The target is the AP complex subunit sigma from Cryptosporidium.

Target sequence: MIHFFIIQNLNGNTIFSRWYNLENAENRNKIQEAIKGRLSCLEEKHLSYFTLEDTRIVFKKYKKIFMITGVDFDENILLILTTIQLINEAFGSHSRDISDVDVIYNNKKYLKILDEIILGGEVIGTSIKNIKSLIK

Starting minibinder: GEIVFTFDADDELEQIRSDAGVDEAELELIAFALLVLWLYGGDEVSEETLDRYFTIARRYRAEVEEDDDGTIRFYLTELP

The two are predicted to dock like this:
Amino acid sequence: MIHFFIIQNLNGNTIFSRWYNLENAENRNKIQEAIKGRLSCLEEKHLSYFTLEDTRIVFKKYKKIFMITGVDFDENILLILTTIQLINEAFGSHSRDISDVDVIYNNKKYLKILDEIILGGEVIGTSIKNIKSLIK
Amino acid sequence: GEIVFTFDADDELEQIRSDAGVDEAELELIAFALLVLWLYGGDEVSEETLDRYFTIARRYRAEVEEDDDGTIRFYLTELP
């Protein structure tokens, strides 16, 4: 199960969030700050996951943002990484470099796209062709 | 079966160990998918390539080890 999908800018500010588990605002903030702290120390070469208590944090660093998921420890990381790549391709229409401004300006559109890919913490849509056709 | 991919510190494929009957073309596709998904970001990926990556992700579970010298090993096992 996917617990959440968030986007942080490279400064560690959360600019987009979607939560699929029952988590209160205080714990959401603690999780986001812990992720920010860990990502601020990333080496140039790094693996696209780490463990935060009982949760696997699976992420990809893009040029201007991080796309980040928290998942069950036994979740298939390969599926999650592929899903993050799908989300990035689906969010980017004309530019591969999604910025803070793009995320903020397109918030509602991005939420609609994300809900076609992940519903209730499960990956439900994996065809970018179908996803793009559904959002027009 | 298990498939083990070994990449050196420069992300060059050094070795594949497989006790599954997977053909060489499929092994090469998986190796490239592992590099793109786990180590690289930002690049646009075609719809066909994404479909291939989801096919791999539905068939295999992957675990990864990174050594202090930068060597990376991916351990793939078939899903039931």

All structures and outcomes here are model predictions, and none has been tested in the lab.

## Mutant 1: positions 53 and 56

Changing the binder's tyrosine 53 to leucine and isoleucine 56 to leucine gives a better predicted binder than the starting design. Both sit in helix 2, where Tyr53 only grazes target Thr82 and Ile56 hardly reaches target Leu78. The leucines pack against those same residues, which suggests that their shape fits this helical surface better. Nearby, binder Trp38 gains contact with target Leu78, and binder Leu39 with target Lys45 and Leu47, although some other contacts drop out. Neither change can be credited alone. Both are carried forward in the running best.

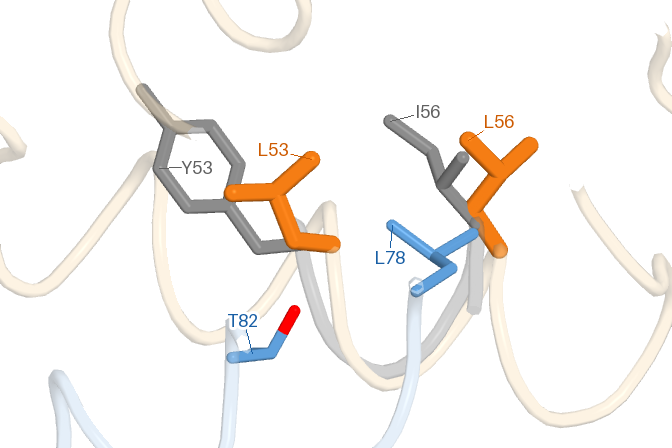
Tyrosine 53 to leucine and isoleucine 56 to leucine beside target Leu78 and Thr82, with old side chains gray, new ones orange and target residues blue. Dashes in these pictures mark polar contacts in a single prediction; the text goes by what most predictions agree on, which may be fewer bonds.

## Mutant 2: positions 54 and 80

Phenylalanine 54 to glutamine, together with proline 80 to asparagine, is a predicted loss against the running best. The Phe54 ring in binder helix 2 lies across target Leu79, Thr82, Thr83, Leu86 and Thr126, while glutamine keeps only Thr82. Binder position 80 has no consistent target contact before or after, so the likelier cause is the replacement of a broad nonpolar face with a narrow, polar side chain.

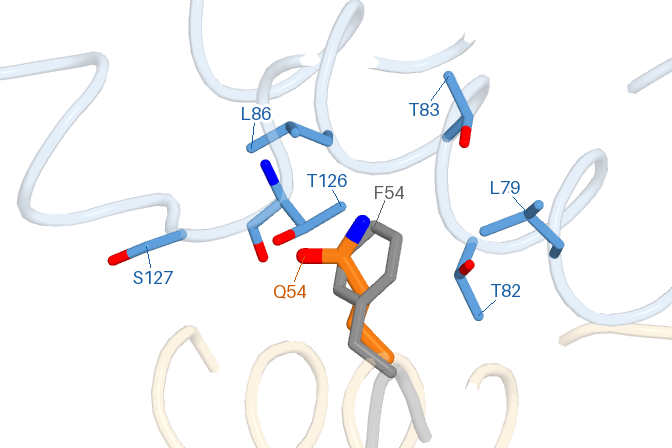
Phenylalanine 54 to glutamine, with target Leu79, Thr82, Thr83, Leu86 and Thr126.

## Mutant 3: position 53

With leucine 53 changed to isoleucine, the design is predicted to bind far worse. Either residue packs against target Thr82, so the local contacts don't explain the drop. Farther away, binder Leu39 loses target Lys45 and Leu47, and binder Gly42 loses its backbone hydrogen bond with target Lys61. Isoleucine branches closer to the backbone and may shift how helix 2 sits.

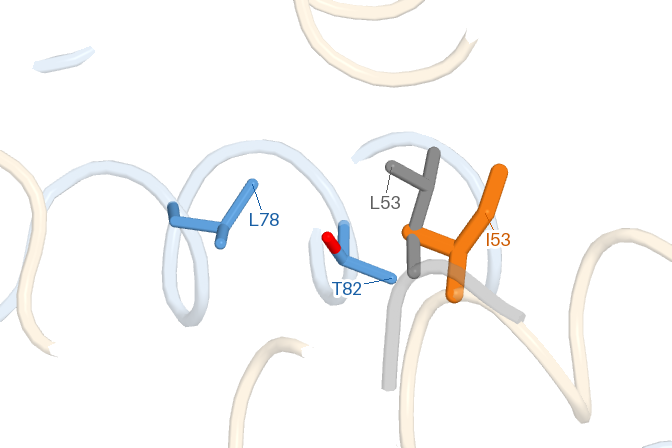
Leucine 53 to isoleucine, next to target Leu78 and Thr82.

## Mutant 4: position 47

Glutamate 47 to serine is predicted to destabilize the complex. In the running best, this helix 2 glutamate rests against target Ile128 and forms a salt bridge with target Lys132. Serine is short and uncharged, so it loses the bridge and only skims Ile128. Both reach and charge may matter here.

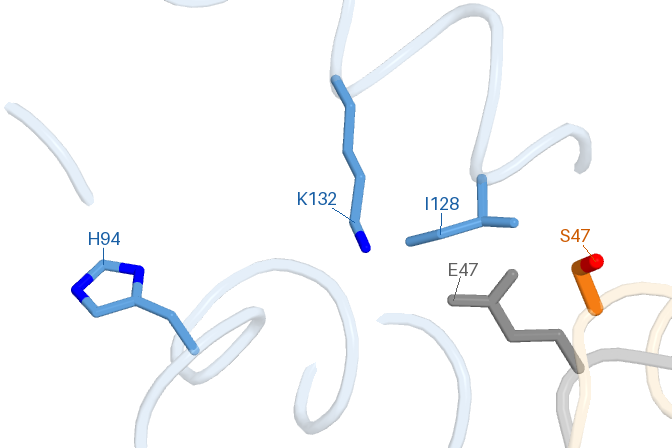
Glutamate 47 to serine, near target His94, Ile128 and Lys132.

## Mutant 5: position 50

Leucine 50 to asparagine brings a large predicted loss. Binder Leu50, in helix 2, packs against target Gln85 and Leu86. Asparagine trades that for a hydrogen bond to the backbone of target Thr126, and binder Trp38 and Leu39 lose some contacts too. A polar group must shed water to enter an interface, so the new bond probably repays little of the lost hydrophobic packing.

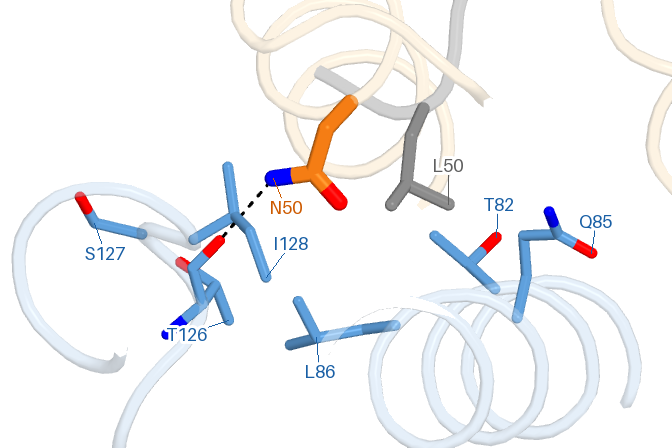
Leucine 50 to asparagine, among target Gln85, Leu86, Thr126 and Ile128.

## Mutant 6: position 61

Changing arginine 61 to tyrosine makes the design less likely to bind, by the model. From binder strand 3, Arg61 hydrogen-bonds to the backbone of target Asp74 and leans on target Asn76. Tyrosine keeps the Asn76 contact but loses the bond, and binder Trp38 and Leu56 come away from target Leu78. A long, flexible hydrogen-bond donor seems to suit this target loop better than a rigid ring.

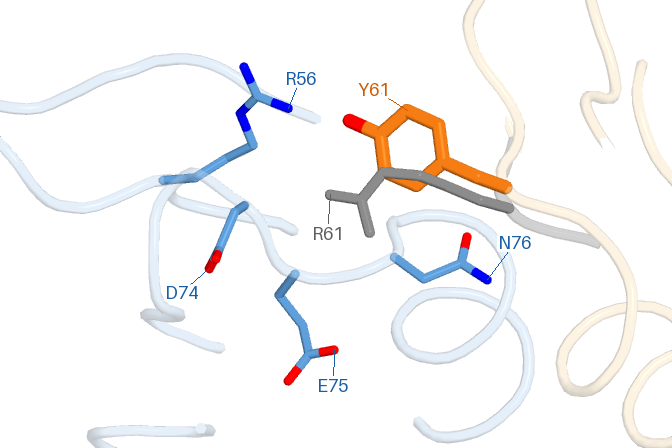
Arginine 61 to tyrosine, with target Arg56, Asp74, Glu75 and Asn76.

## Mutant 7: positions 40 and 50

Combining tyrosine 40 to isoleucine with leucine 50 to asparagine gives a much poorer predicted binder. In the binder's loop, Ile40 keeps the backbone hydrogen bond to target Lys60 but lacks the tyrosine's packing against target Lys45. Binder Asn50 again exchanges packing for a bond to target Thr126. That change is very costly alone, so the effect of Ile40 is unclear.

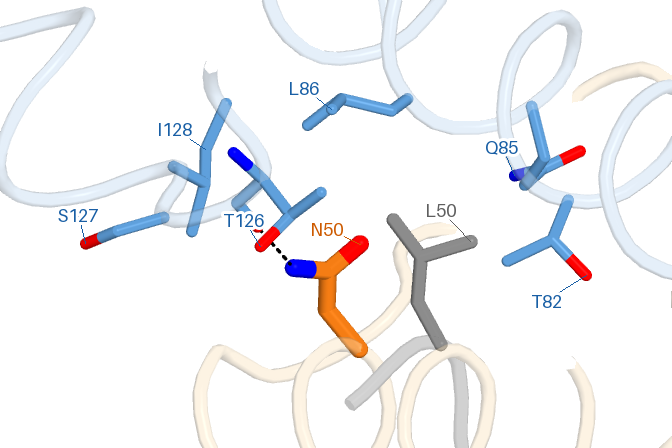
Leucine 50 to asparagine in the double mutant, with target Gln85, Leu86 and Thr126.

## Mutant 8: positions 40 and 43

The mutant carrying tyrosine 40 to phenylalanine and aspartate 43 to asparagine is predicted to bind worse. Binder Tyr40 touches target Lys45 and Lys60, but Phe40 holds no lasting contact. Binder Asp43 lies against target Tyr62, whereas Asn43 bonds through its backbone to target Gln85. Binder Leu39 also loses its packing. These conservative changes appear to rearrange the loop, and either could be responsible.

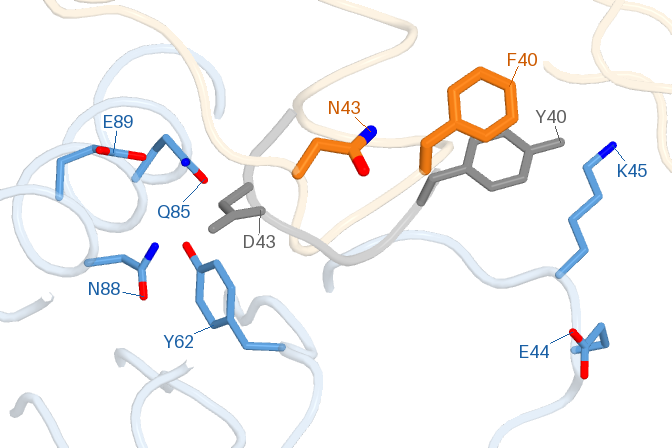
Tyrosine 40 to phenylalanine and aspartate 43 to asparagine, with target Lys45, Tyr62 and Gln85.

## Mutant 9: positions 36 and 39

Valine 36 to glutamate plus leucine 39 to aspartate leaves predicted binding about the same. In binder helix 1, Val36 has only a glancing contact with target Lys60 to lose. Leu39 gives up more: packing against target Lys45 and Leu47, and a backbone bond with target His46. Other backbone bonds go too, but binder Tyr40 picks up target His46 and binder Leu37 reaches target Thr82, which may compensate. Neither change is kept.

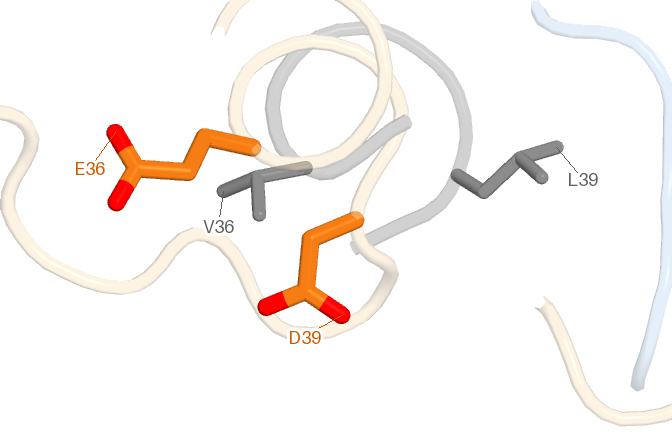
Valine 36 to glutamate and leucine 39 to aspartate, with the old binder overlaid on the new pose.

## Mutant 10: positions 36 and 56

Valine 36 to isoleucine with leucine 56 to aspartate is far less likely to bind, by the model. The binder cannot be placed reliably, so there are no new contacts to interpret. Since binder Leu56 packs against target Leu78 in the running best, a charge at that hydrophobic spot is a plausible cause, though the change at 36 cannot be excluded.

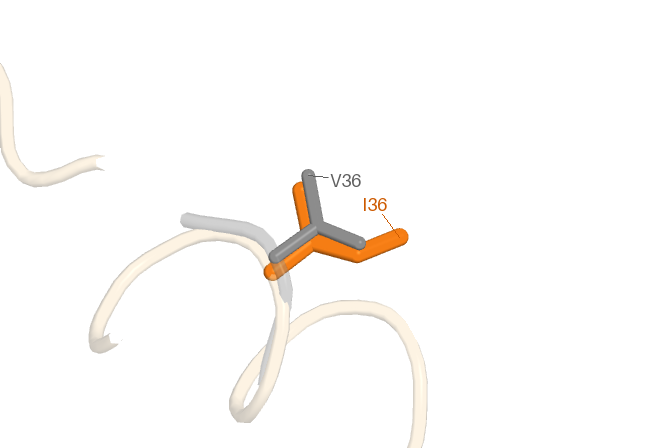
Valine 36 to isoleucine, with the mutant overlaid on the earlier design's pose.

## Mutant 11: position 54

Phenylalanine 54 to isoleucine yields a poorer predicted binder. Of the target patch under the ring, isoleucine retains only Thr126, and binder Leu53 slips off target Thr82. New hydrogen bonds from binder Asp51 and Arg58 to the target backbone do not make up the difference. Taken with the glutamine mutant, this suggests that the site needs the ring's breadth as well as its hydrophobicity.

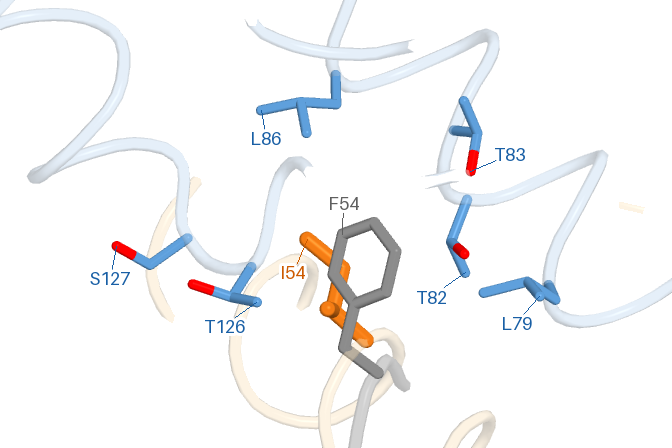
Phenylalanine 54 to isoleucine, facing target Leu79, Thr82, Thr83, Leu86 and Thr126.

## Mutant 12: positions 43 and 61

Together, aspartate 43 to methionine and arginine 61 to lysine are predicted to destabilize the complex. Binder Lys61 preserves the arginine's contacts with target Asp74 and Asn76. Binder Met43 leaves target Tyr62 for a backbone bond to target Gln85, and binder Leu39 loses its packing. The same pattern accompanies Asn43 in mutant 8, which points toward position 43 without isolating it.

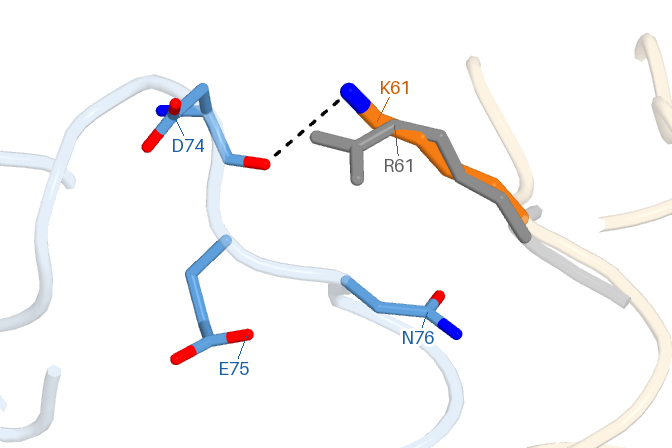
Arginine 61 to lysine, beside target Asp74, Glu75 and Asn76.

## Mutant 13: positions 50 and 61

Pairing leucine 50 to glutamine with arginine 61 to tyrosine produces a large predicted loss. Binder Gln50 still touches target Leu86 and bonds to the backbone of target Thr82, but it gives up target Gln85. Binder Tyr61 again lacks the bond to target Asp74. The loss exceeds that of Tyr61 alone, consistent with an amide being a poor substitute for leucine at 50.

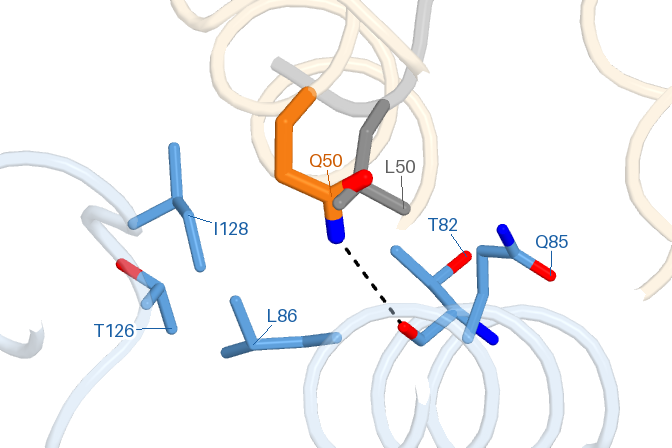
Leucine 50 to glutamine, with target Thr82, Gln85 and Leu86.

## Mutant 14: position 47

After changing glutamate 47 to arginine, the design is predicted to bind worse. Arginine keeps the packing against target Ile128 and finds a salt bridge with target Glu89. However, it also puts a positive charge beside target Lys132, the glutamate's former partner. Turning that attraction into repulsion probably outweighs the new bridge.

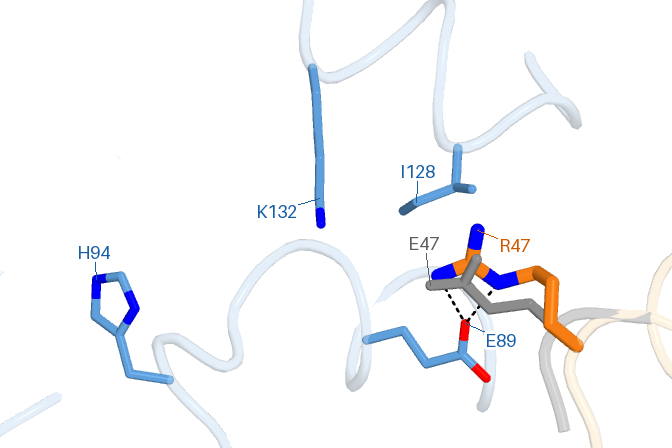
Glutamate 47 to arginine, near target Glu89, Ile128 and Lys132.

## Mutant 15: positions 38 and 47

Tryptophan 38 to histidine and glutamate 47 to tyrosine add up to a predicted loss. Trp38, in binder helix 1, sits among target Tyr49, Ile77, Leu78 and Leu81. The smaller, more polar histidine keeps the backbone bonds to target Ser48 but packs only against Leu81. Binder Tyr47 touches target Ile128 and Lys132 without a salt bridge. Lost packing and lost charge pairing could each contribute.

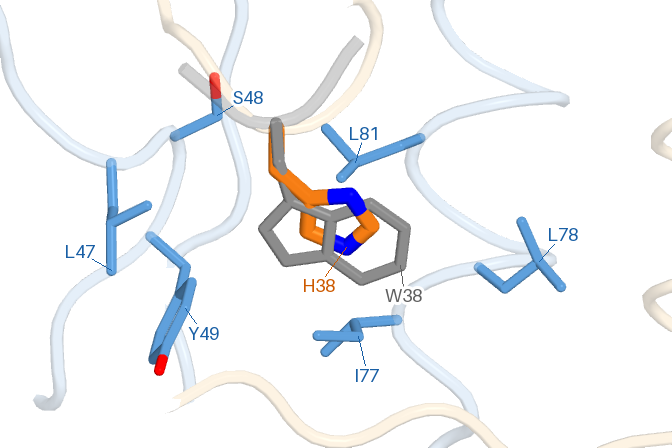
Tryptophan 38 to histidine, among target Ser48, Tyr49, Ile77, Leu78 and Leu81.

## Mutant 16: position 63

Glutamate 63 to tyrosine leaves the design less likely to bind, by the model. Glu63, on binder strand 3, forms a salt bridge with target Arg56, while tyrosine merely brushes target Ile77. Binder Trp38 also shifts, gaining target Leu47 but losing target Leu78 and a backbone bond with target Ser48. The cost may come from the missing bridge, this disturbance, or both.

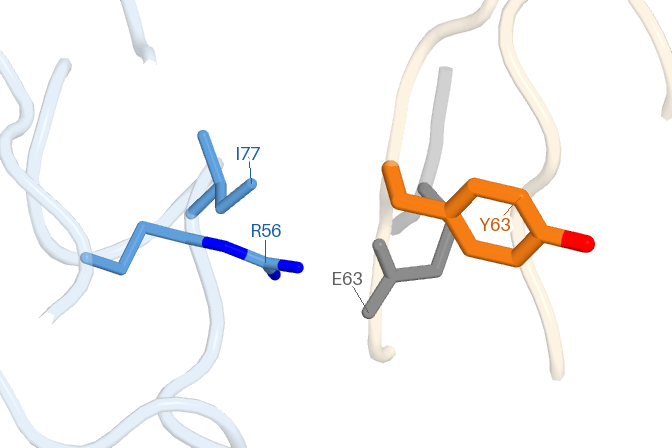
Glutamate 63 to tyrosine, with target Arg56 and Ile77.

## Mutant 17: positions 37 and 62

Leucine 37 to tyrosine, combined with alanine 62 to histidine, is predicted to destabilize the complex severely. Leu37 in binder helix 1 packs against target Leu81 and bonds through its backbone to target Ser48 and Lys60. Tyrosine retains just a faint contact with Lys60. On binder strand 3, His62 keeps the alanine's contact with target Leu78, bonds to its backbone and adds target Ile77, yet binder Tyr40 and Gly42 lose backbone bonds. One or both larger residues may be wedging the surfaces apart.

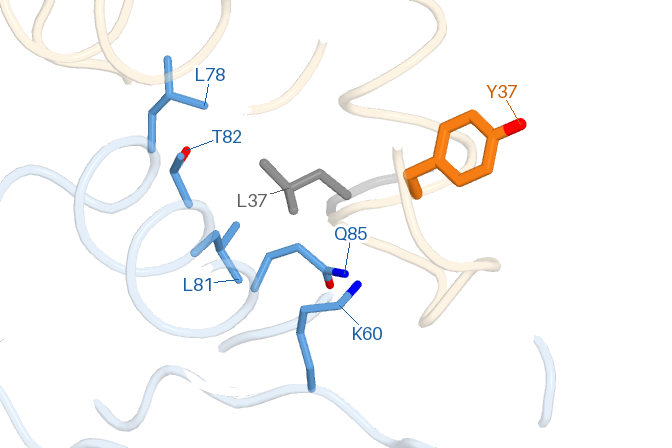
Leucine 37 to tyrosine, near target Lys60, Leu81, Thr82 and Gln85.

## Mutant 18: position 41

Changing glycine 41 to leucine makes a poorer predicted binder. This loop glycine lightly touches target Lys60 and Lys61, and leucine finds no stable contact. Binder Leu37 loses its backbone bond to target Lys60, and binder Leu39 its packing against target Lys45 and Leu47. Glycine may allow a backbone bend that positions these neighbors and that leucine adopts less readily.

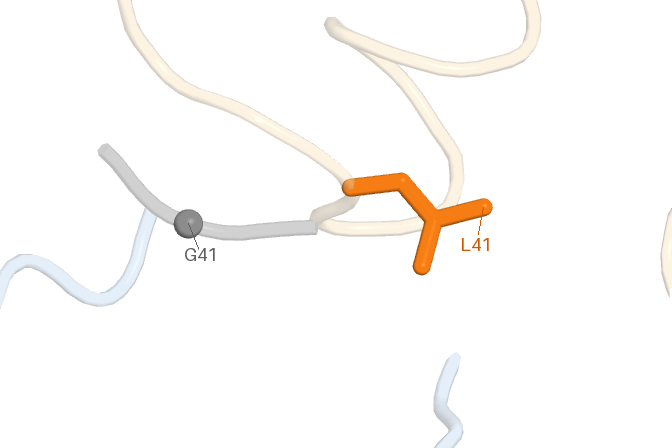
Glycine 41 to leucine, with the old binder overlaid on the new pose.

## Mutant 19: position 38

With tryptophan 38 changed to phenylalanine, the design is predicted to bind far better than the running best. Binder Phe38 keeps the backbone bonds to target Ser48 and the packing against target Tyr49, Ile77, Leu78 and Leu81. Elsewhere, binder Glu63 loses its salt bridge with target Arg56, and binder Val64 leaves target Tyr49, so the contacts don't account for the gain. Possibly phenylalanine fits with less crowding than tryptophan while covering nonpolar surface that histidine cannot. The change is carried forward.

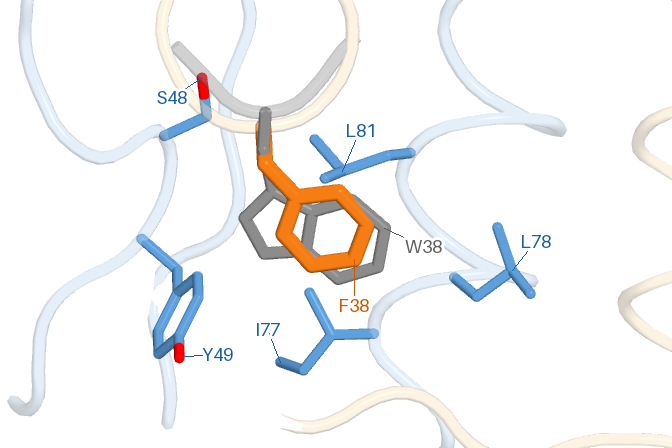
Tryptophan 38 to phenylalanine, among target Ser48, Tyr49, Ile77, Leu78 and Leu81.

## What the predictions favor

The best design overall carries Phe38, Leu53 and Leu56. It is predicted to bind far better than the start, and its interface is modelled with confidence.

Final sequence: GEIVFTFDADDELEQIRSDAGVDEAELELIAFALLVLFLYGGDEVSEETLDRLFTLARRYRAEVEEDDDGTIRFYLTELP

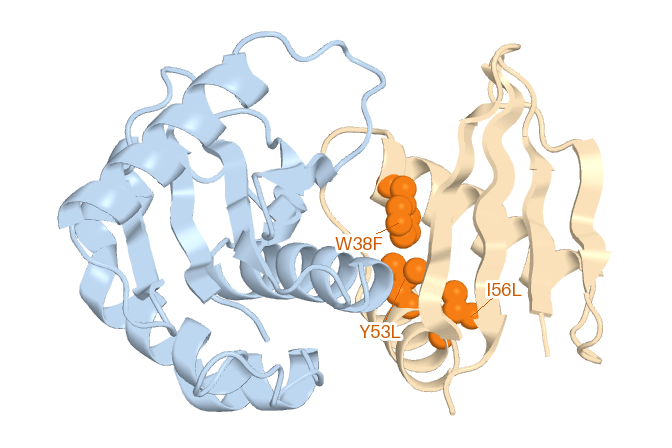
The final complex, with the target pale blue, the binder pale orange and the side chains that differ from the start as orange spheres.

The predictions favor well-fitted nonpolar side chains along the target helix that runs through Ile77 to Glu89. On the binder, that means phenylalanine at 38, between this helix and target Tyr49, and phenylalanine at 54, spanning target Leu79, Leu86 and Thr126. Leucine is preferred at binder positions 50 and 53, and appears to suit 37 and 56, although those two are only changed in pairs.

Around that core, the model prefers binder Glu47 near target Ile128 and Lys132, and binder Arg61 at the backbone of target Asp74. Glutamate beats tyrosine at binder position 63, though the final design does without its salt bridge. Binder residues 36 to 42 supply backbone hydrogen bonds to target His46, Ser48, Lys60 and Lys61, an arrangement that seems best served by keeping binder Gly41 and perhaps Tyr40 and Asp43.

The model disfavors amides at binder position 50, smaller side chains at 54, isoleucine at 53 and a positive charge at 47. Paired changes also caution against a charge at 56 and added bulk at 37 and 62 together. Against this target, an extra hydrogen bond is generally predicted to be a poor trade for hydrophobic packing in the core.